Researcher: The target is a putative pre-16S rRNA nuclease, and the site spans helices, strands and loops. The binder is a two-helix, 63-residue minibinder.

Target sequence: MPALILPLVDAATHWPERGGLVGLDLGTKTIGVAVSNPDRRLATGVETIQRKAFKQDAARLLAIAAERKVVGFVLGLPINMDGSEGPRAQSTRAFARNLANLTTLPIGLWDERLSTAAVERELIGMDVSRAKRAEVIDEHAAIFILQGALDRLANLRTGNG

Starting binder: DEEKFLRTAISFSVKFLKKVMKAFKSSGGNEERRRRLRRLMRRIIRLLKRQIRDLIEYLIRNQ

Predicted complex (target, then binder):
Amino acid sequence: MPALILPLVDAATHWPERGGLVGLDLGTKTIGVAVSNPDRRLATGVETIQRKAFKQDAARLLAIAAERKVVGFVLGLPINMDGSEGPRAQSTRAFARNLANLTTLPIGLWDERLSTAAVERELIGMDVSRAKRAEVIDEHAAIFILQGALDRLANLRTGNG
Amino acid sequence: DEEKFLRTAISFSVKFLKKVMKAFKSSGGNEERRRRLRRLMRRIIRLLKRQIRDLIEYLIRNQ
């Protein structure tokens, strides 16, 4: 059975109570990878994958997920500020569908407009050269994507009471 | 291992902060860029504080 692909909040209802998550920042040439601790409080960087064919990239992602014993994926969804979805958002959804065929771990899509990572990437990109931007941004953007998602989920838990 | 996770996260955040500080020092008087880099540094520092607090609490709780 393919993995579920759901908005972040809905995907979280399918993850076990404890267990880490892998967060992904999908670029055109790279995939930034972050991981959370099992109680989903904090994120840290793992690596930047230099994109090749999807199968190779997915195999590396699944190896990281198995090694870290994670229970789910969080993908940043780069929706335009006006709410429309451009080619990057469409590519993210396609990547999620392809990944879902290779794992049972539920995949949460996280609206990057609600994440501090989108703001941080934009700030870094404006302030560094293209080469330095790639070097500085890759792993670190994934952390902010994942941390933003974790913080969102934590806030909802207090709001559900 | 929770301790190893937190120490790794702290190390990663420190490395990131150093990279942003280097970019700030080389920004060459671009006030807008410097202001944005300062804001980014503050956000990294905030995350680092959370990481350190969690590590200290873990160590107290487990020893």

Modeller: Every structure and binding effect here is computed, not measured. Each mutant is built on the running best and compared with it.

Researcher: Up, down or flat: how does L6→M affect predicted binding?

Modeller: Down. In binder helix 1, L6 grazes target L42, while methionine finds no lasting contact. Binder L47 and Q51 also lose their packing against target Q147 and L42, respectively.

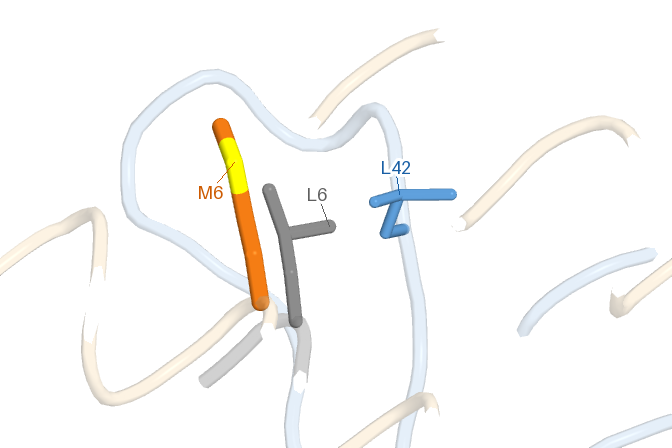
L6→M near target L42, with the old side chain gray, the new one orange and target residues blue. Dashes in these pictures mark polar contacts in a single prediction; the text counts only contacts that most of the models share.

Researcher: What affinity change is expected for K19→L?

Modeller: An increase, making this the running best. The helix 1 lysine rests against target V136; leucine keeps that contact and adds target R133, while binder V20 meets target I124. An uncharged, hydrophobic side chain probably suits a spot between valine and positively charged arginine.

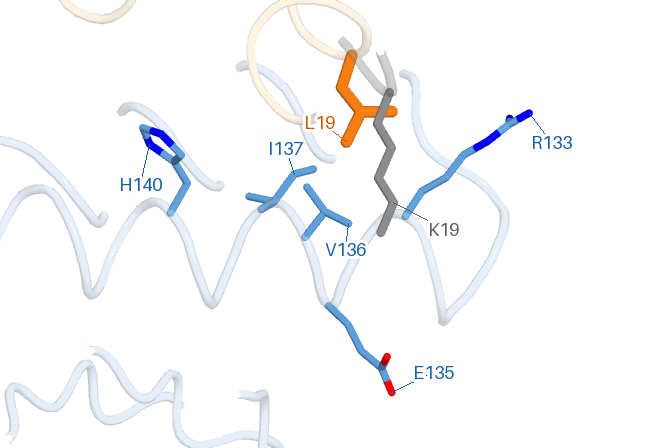
K19→L beside target R133 and V136.

Researcher: Is the mutant with K22→A, R33→Y and L55→F predicted to bind worse?

Modeller: Yes, far worse, with no reliable bound structure. In helix 1, K22 sat near the like charge of target R133. In helix 2, L55 had no steady contact, but R33 hydrogen-bonded to the backbone of target L123 and formed a salt bridge with target D127. Losing those bonds may matter, though no replacement is isolated.

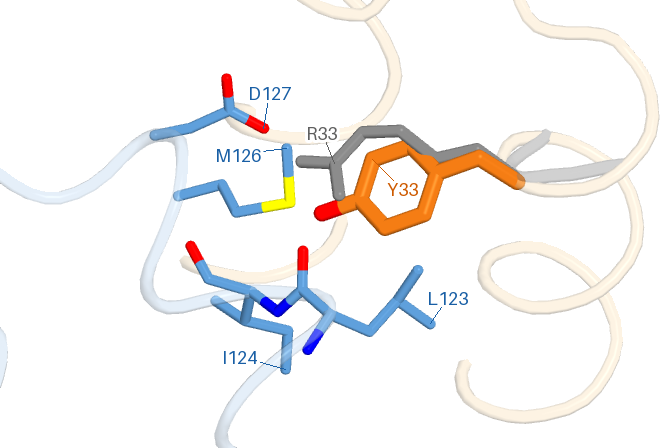
R33→Y laid onto the earlier pose, near target L123 and D127.

Researcher: Does modelled binding go up, down or stay flat with L47→M?

Modeller: Down. This helix 2 position trades target Q147 for F144, and binder A9 loses its packing against target T44. The longer, more flexible methionine may shift how the binder sits.

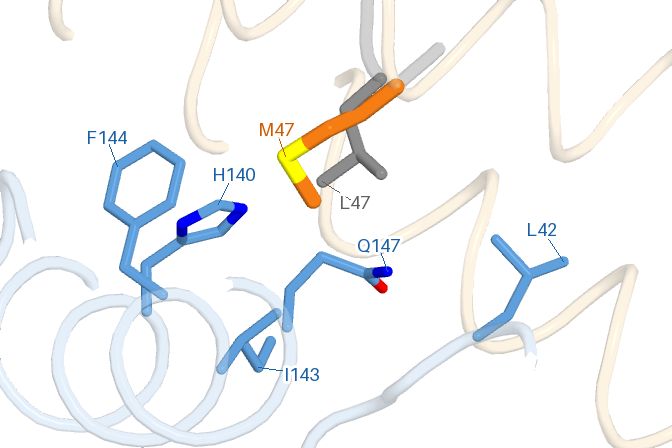
L47→M near target F144 and Q147.

Researcher: How is affinity expected to change with L19→P?

Modeller: A large decrease, and the binder cannot be placed with confidence. Leucine lay against target R133 and V136. Proline lacks the backbone hydrogen that helical bonding needs, so it probably distorts helix 1.

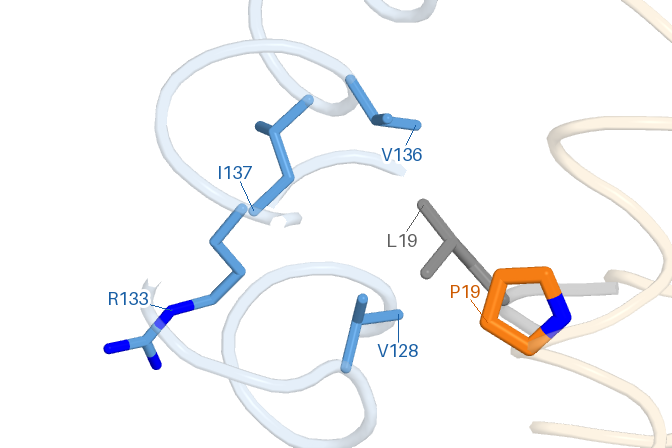
L19→P beside target R133 and V136.

Researcher: Do A23→I, R43→Y and I44→L together weaken predicted binding?

Modeller: No, they strengthen it, and all three carry forward. In helix 1, A23 only brushed target D127, whereas isoleucine nestles against it and target I124. In helix 2, tyrosine gives up arginine's salt bridge to target E120 but stays against target F144, and L44 firms up a marginal contact with that ring. Binder V20 and S26 lose contacts, while T8 and F12 gain some. Better hydrophobic packing is a plausible cause, but the credit belongs to the set.

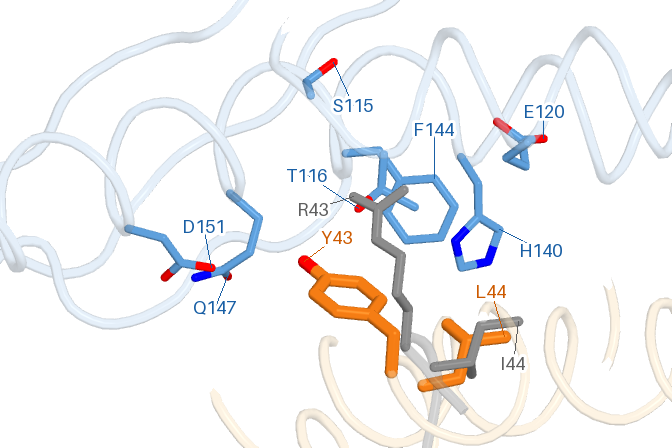
R43→Y and I44→L near target E120 and F144.

Researcher: Up, down or flat for predicted binding with A9→G?

Modeller: Sharply down, with no trustworthy pose. The backbone of A9 hydrogen-bonds to target T44. Glycine could still make that bond, so its flexibility and missing methyl group may instead unsettle helix 1.

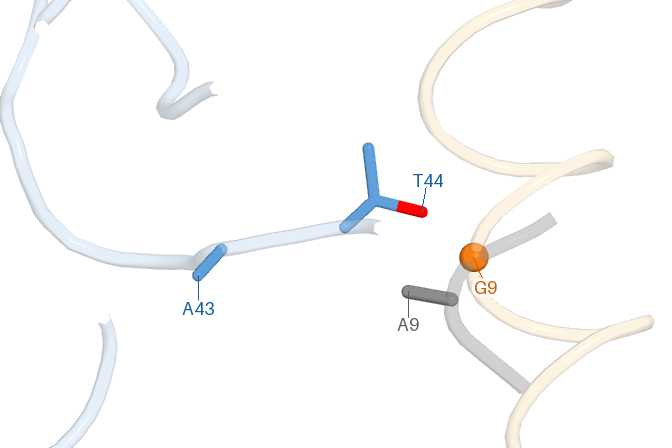
A9→G beside target A43 and T44.

Researcher: What is the expected affinity change for F5→L?

Modeller: A large decrease, leaving the complex uncertain. This helix 1 ring touches target V35, S36, N37, L42, A43 and T44. Leucine is hydrophobic too, but presumably cannot fill the same space.

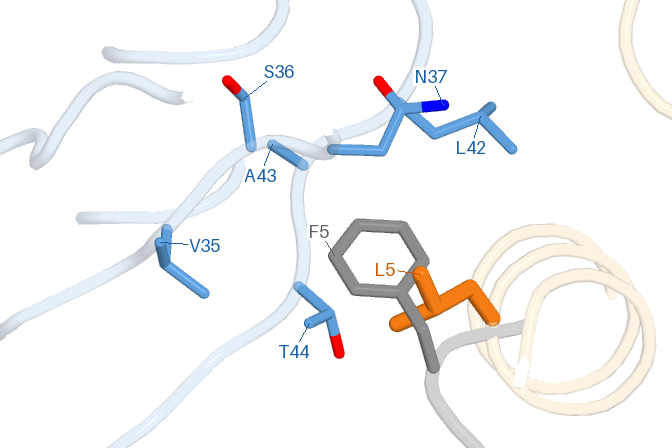
F5→L among target V35, N37, L42 and T44.

Researcher: Is L37→A expected to bind worse?

Modeller: Yes, much worse, and no dependable pose emerges. L37 only skims target L123, so its interface contacts don't explain this. It may help hold helix 2 against helix 1.

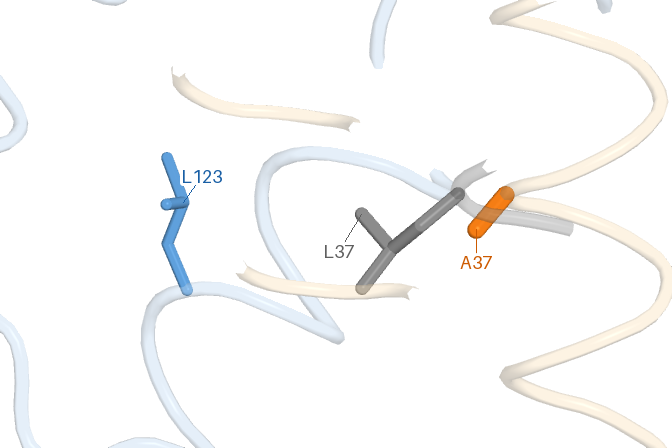
L37→A near target L123.

Researcher: Which way does L47→V move predicted binding, if at all?

Modeller: Far down, with the binder's placement unresolved. Leucine leans on target Q147 from helix 2. Valine is shorter and less suited to helices, and either could contribute.

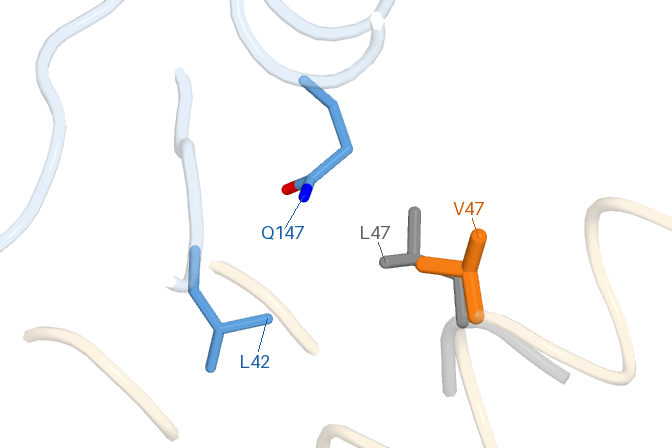
L47→V near target L42 and Q147.

Researcher: What change in affinity is predicted for F12→S?

Modeller: None to speak of, so F12 stays. Its helix 1 ring lies against target G45, H140 and I143. Serine loses that packing but keeps the backbone hydrogen bond to target H140 and adds another bond to it. Binder R36 and L37 also gain contacts, so gains may offset losses.

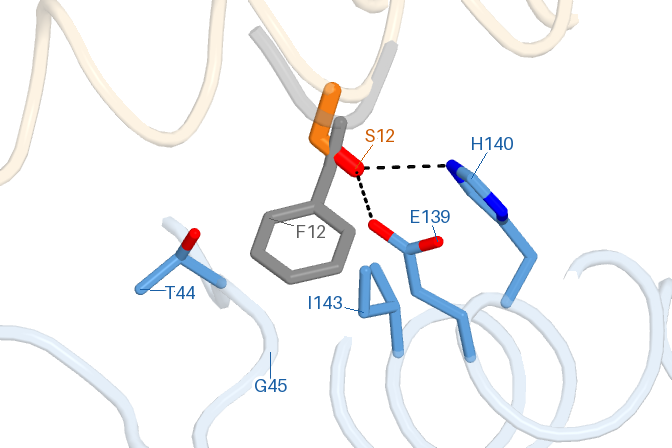
F12→S near target G45, H140 and I143.

Researcher: Should we expect weaker binding from L40→M, Y43→F and R50→E together?

Modeller: Yes, far weaker in the prediction, with no convincing complex. From helix 2, L40 met target E120, Y43 met target F144, and R50 paired with target D151. Glutamate could repel that aspartate, but the three effects cannot be separated.

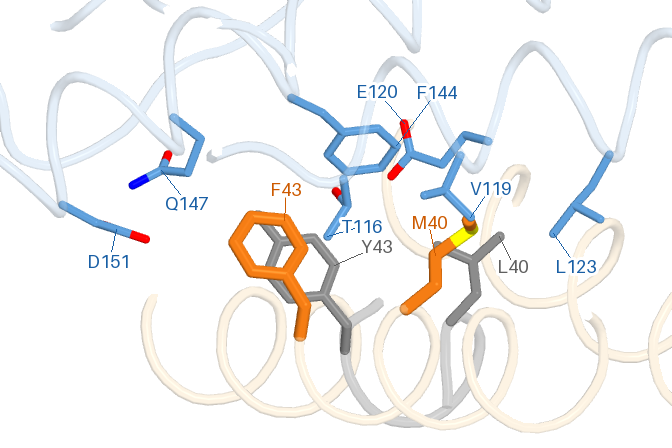
L40→M and Y43→F near target E120 and F144.

Researcher: With R50→L alone, is computed binding up, down or flat?

Modeller: Steeply down, without a reliable pose. Besides its salt bridge to target D151, arginine hydrogen-bonds to the backbone of target R41 and lies against target L42. Leucine can offer only packing, which suggests the polar bonds matter.

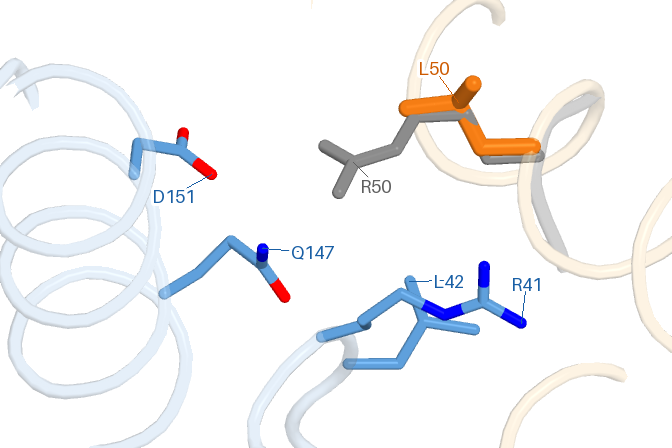
R50→L among target R41, L42 and D151.

Researcher: What does Y43→R do to expected affinity?

Modeller: It falls a long way, and the pose becomes doubtful. Tyrosine's ring sat against target F144. Arginine served at this helix 2 position earlier, so the apparent need for tyrosine may depend on having binder I23 and L44.

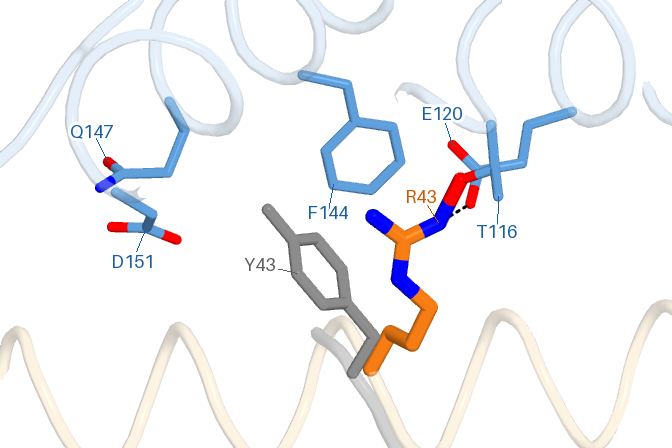
Y43→R near target T116, E120 and F144.

Researcher: Is the mutant with L19→F, D54→I and Y58→E modelled as binding worse?

Modeller: Yes, worse. In helix 1, phenylalanine keeps target V136 and adds I124 and K132. In helix 2, isoleucine replaces a salt bridge to target R41 with packing, while position 58 has no steady contact either way. Binder R50 also loses its bond to the backbone of target R41. Those polar losses may outweigh the added packing, though no single replacement can be blamed.

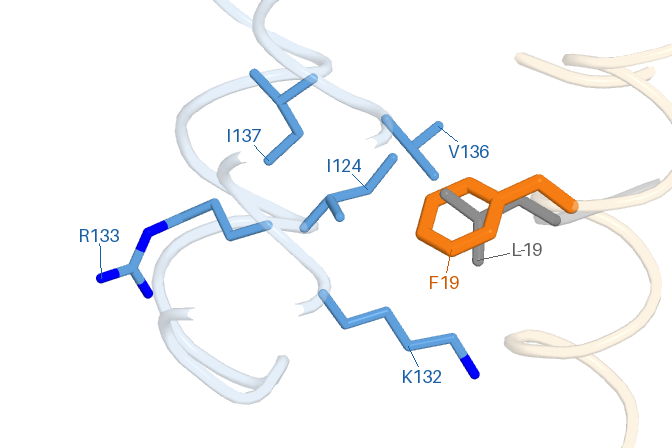
L19→F near target I124, K132 and V136.

Researcher: Up, down or flat: what is predicted for S13→D?

Modeller: Up, giving a new running best. Serine in helix 1 hardly reaches target H140, whereas aspartate hydrogen-bonds to it, plausibly because its carboxylate extends further and is a good acceptor. Binder F12 lets go of that histidine, while binder R36, L37 and L40 gain contacts with target E122, L123 and F144, respectively.

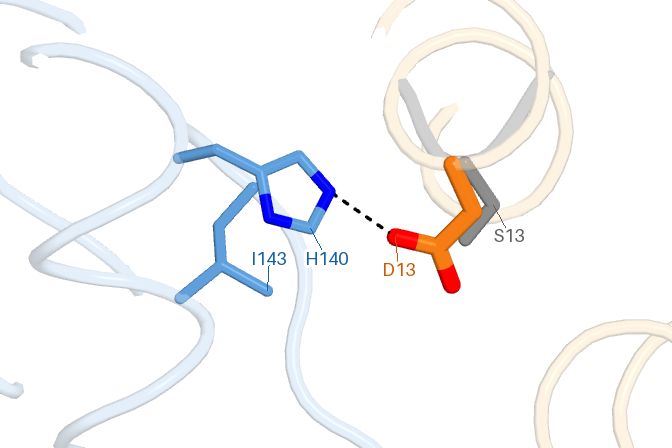
S13→D beside target H140 and I143.

Researcher: With D13 in the binder, what affinity change is expected for L47→V?

Modeller: A decrease, though milder than before. Leucine's helix 2 packing against target Q147 dwindles to glancing contacts with target L42 and Q147, consistent with valine being too short. Binder L19 also loses target R133, and binder R50 its bond to target R41.

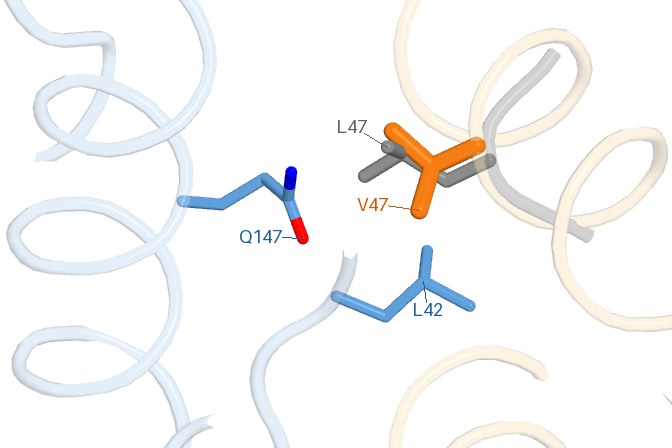
L47→V beside target L42 and Q147.

Researcher: Which design is best overall?

Modeller: The one carrying S13→D, K19→L, A23→I, R43→Y and I44→L. It is predicted to bind far better than the start, with a confidently modelled interface.

Final binder: DEEKFLRTAISFDVKFLKLVMKIFKSSGGNEERRRRLRRLMRYLIRLLKRQIRDLIEYLIRNQ

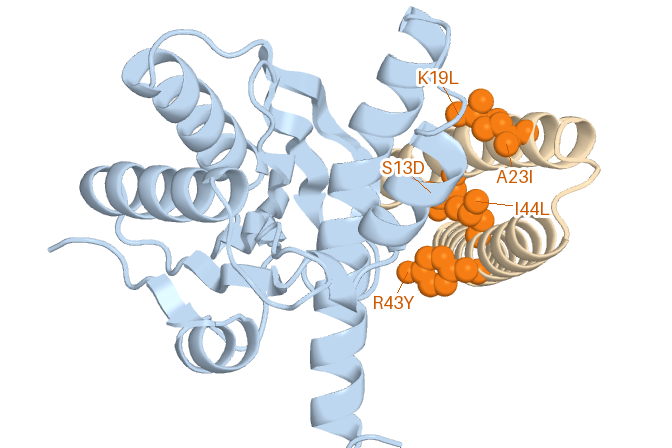
The final complex, with the target pale blue, the binder pale orange and side chains that differ from the start as orange spheres.

Researcher: What does this target want from a binder?

Modeller: On helix 1, the predictions favor an aromatic ring at 5 against the target's strands, alanine at 9 beside target T44, aspartate at 13 for target H140, and leucine at 19 against target R133 and V136. Position 12 accepts phenylalanine or serine, at least before D13 arrives. Binder I23, Y43 and L44 are favored as a group, covering target I124 and F144.

Elsewhere on helix 2, they favor leucines at 37 and 47, and arginine at 50 facing target D151. Binder R33, R36 and D54 supply further salt bridges to target D127, E122 and R41, though none is tested alone. The predictions argue against glycine at 9, proline at 19, smaller side chains at 5, 37 or 47, methionine at 6 or 47, restoring arginine at 43, and removing the positive charge at 50.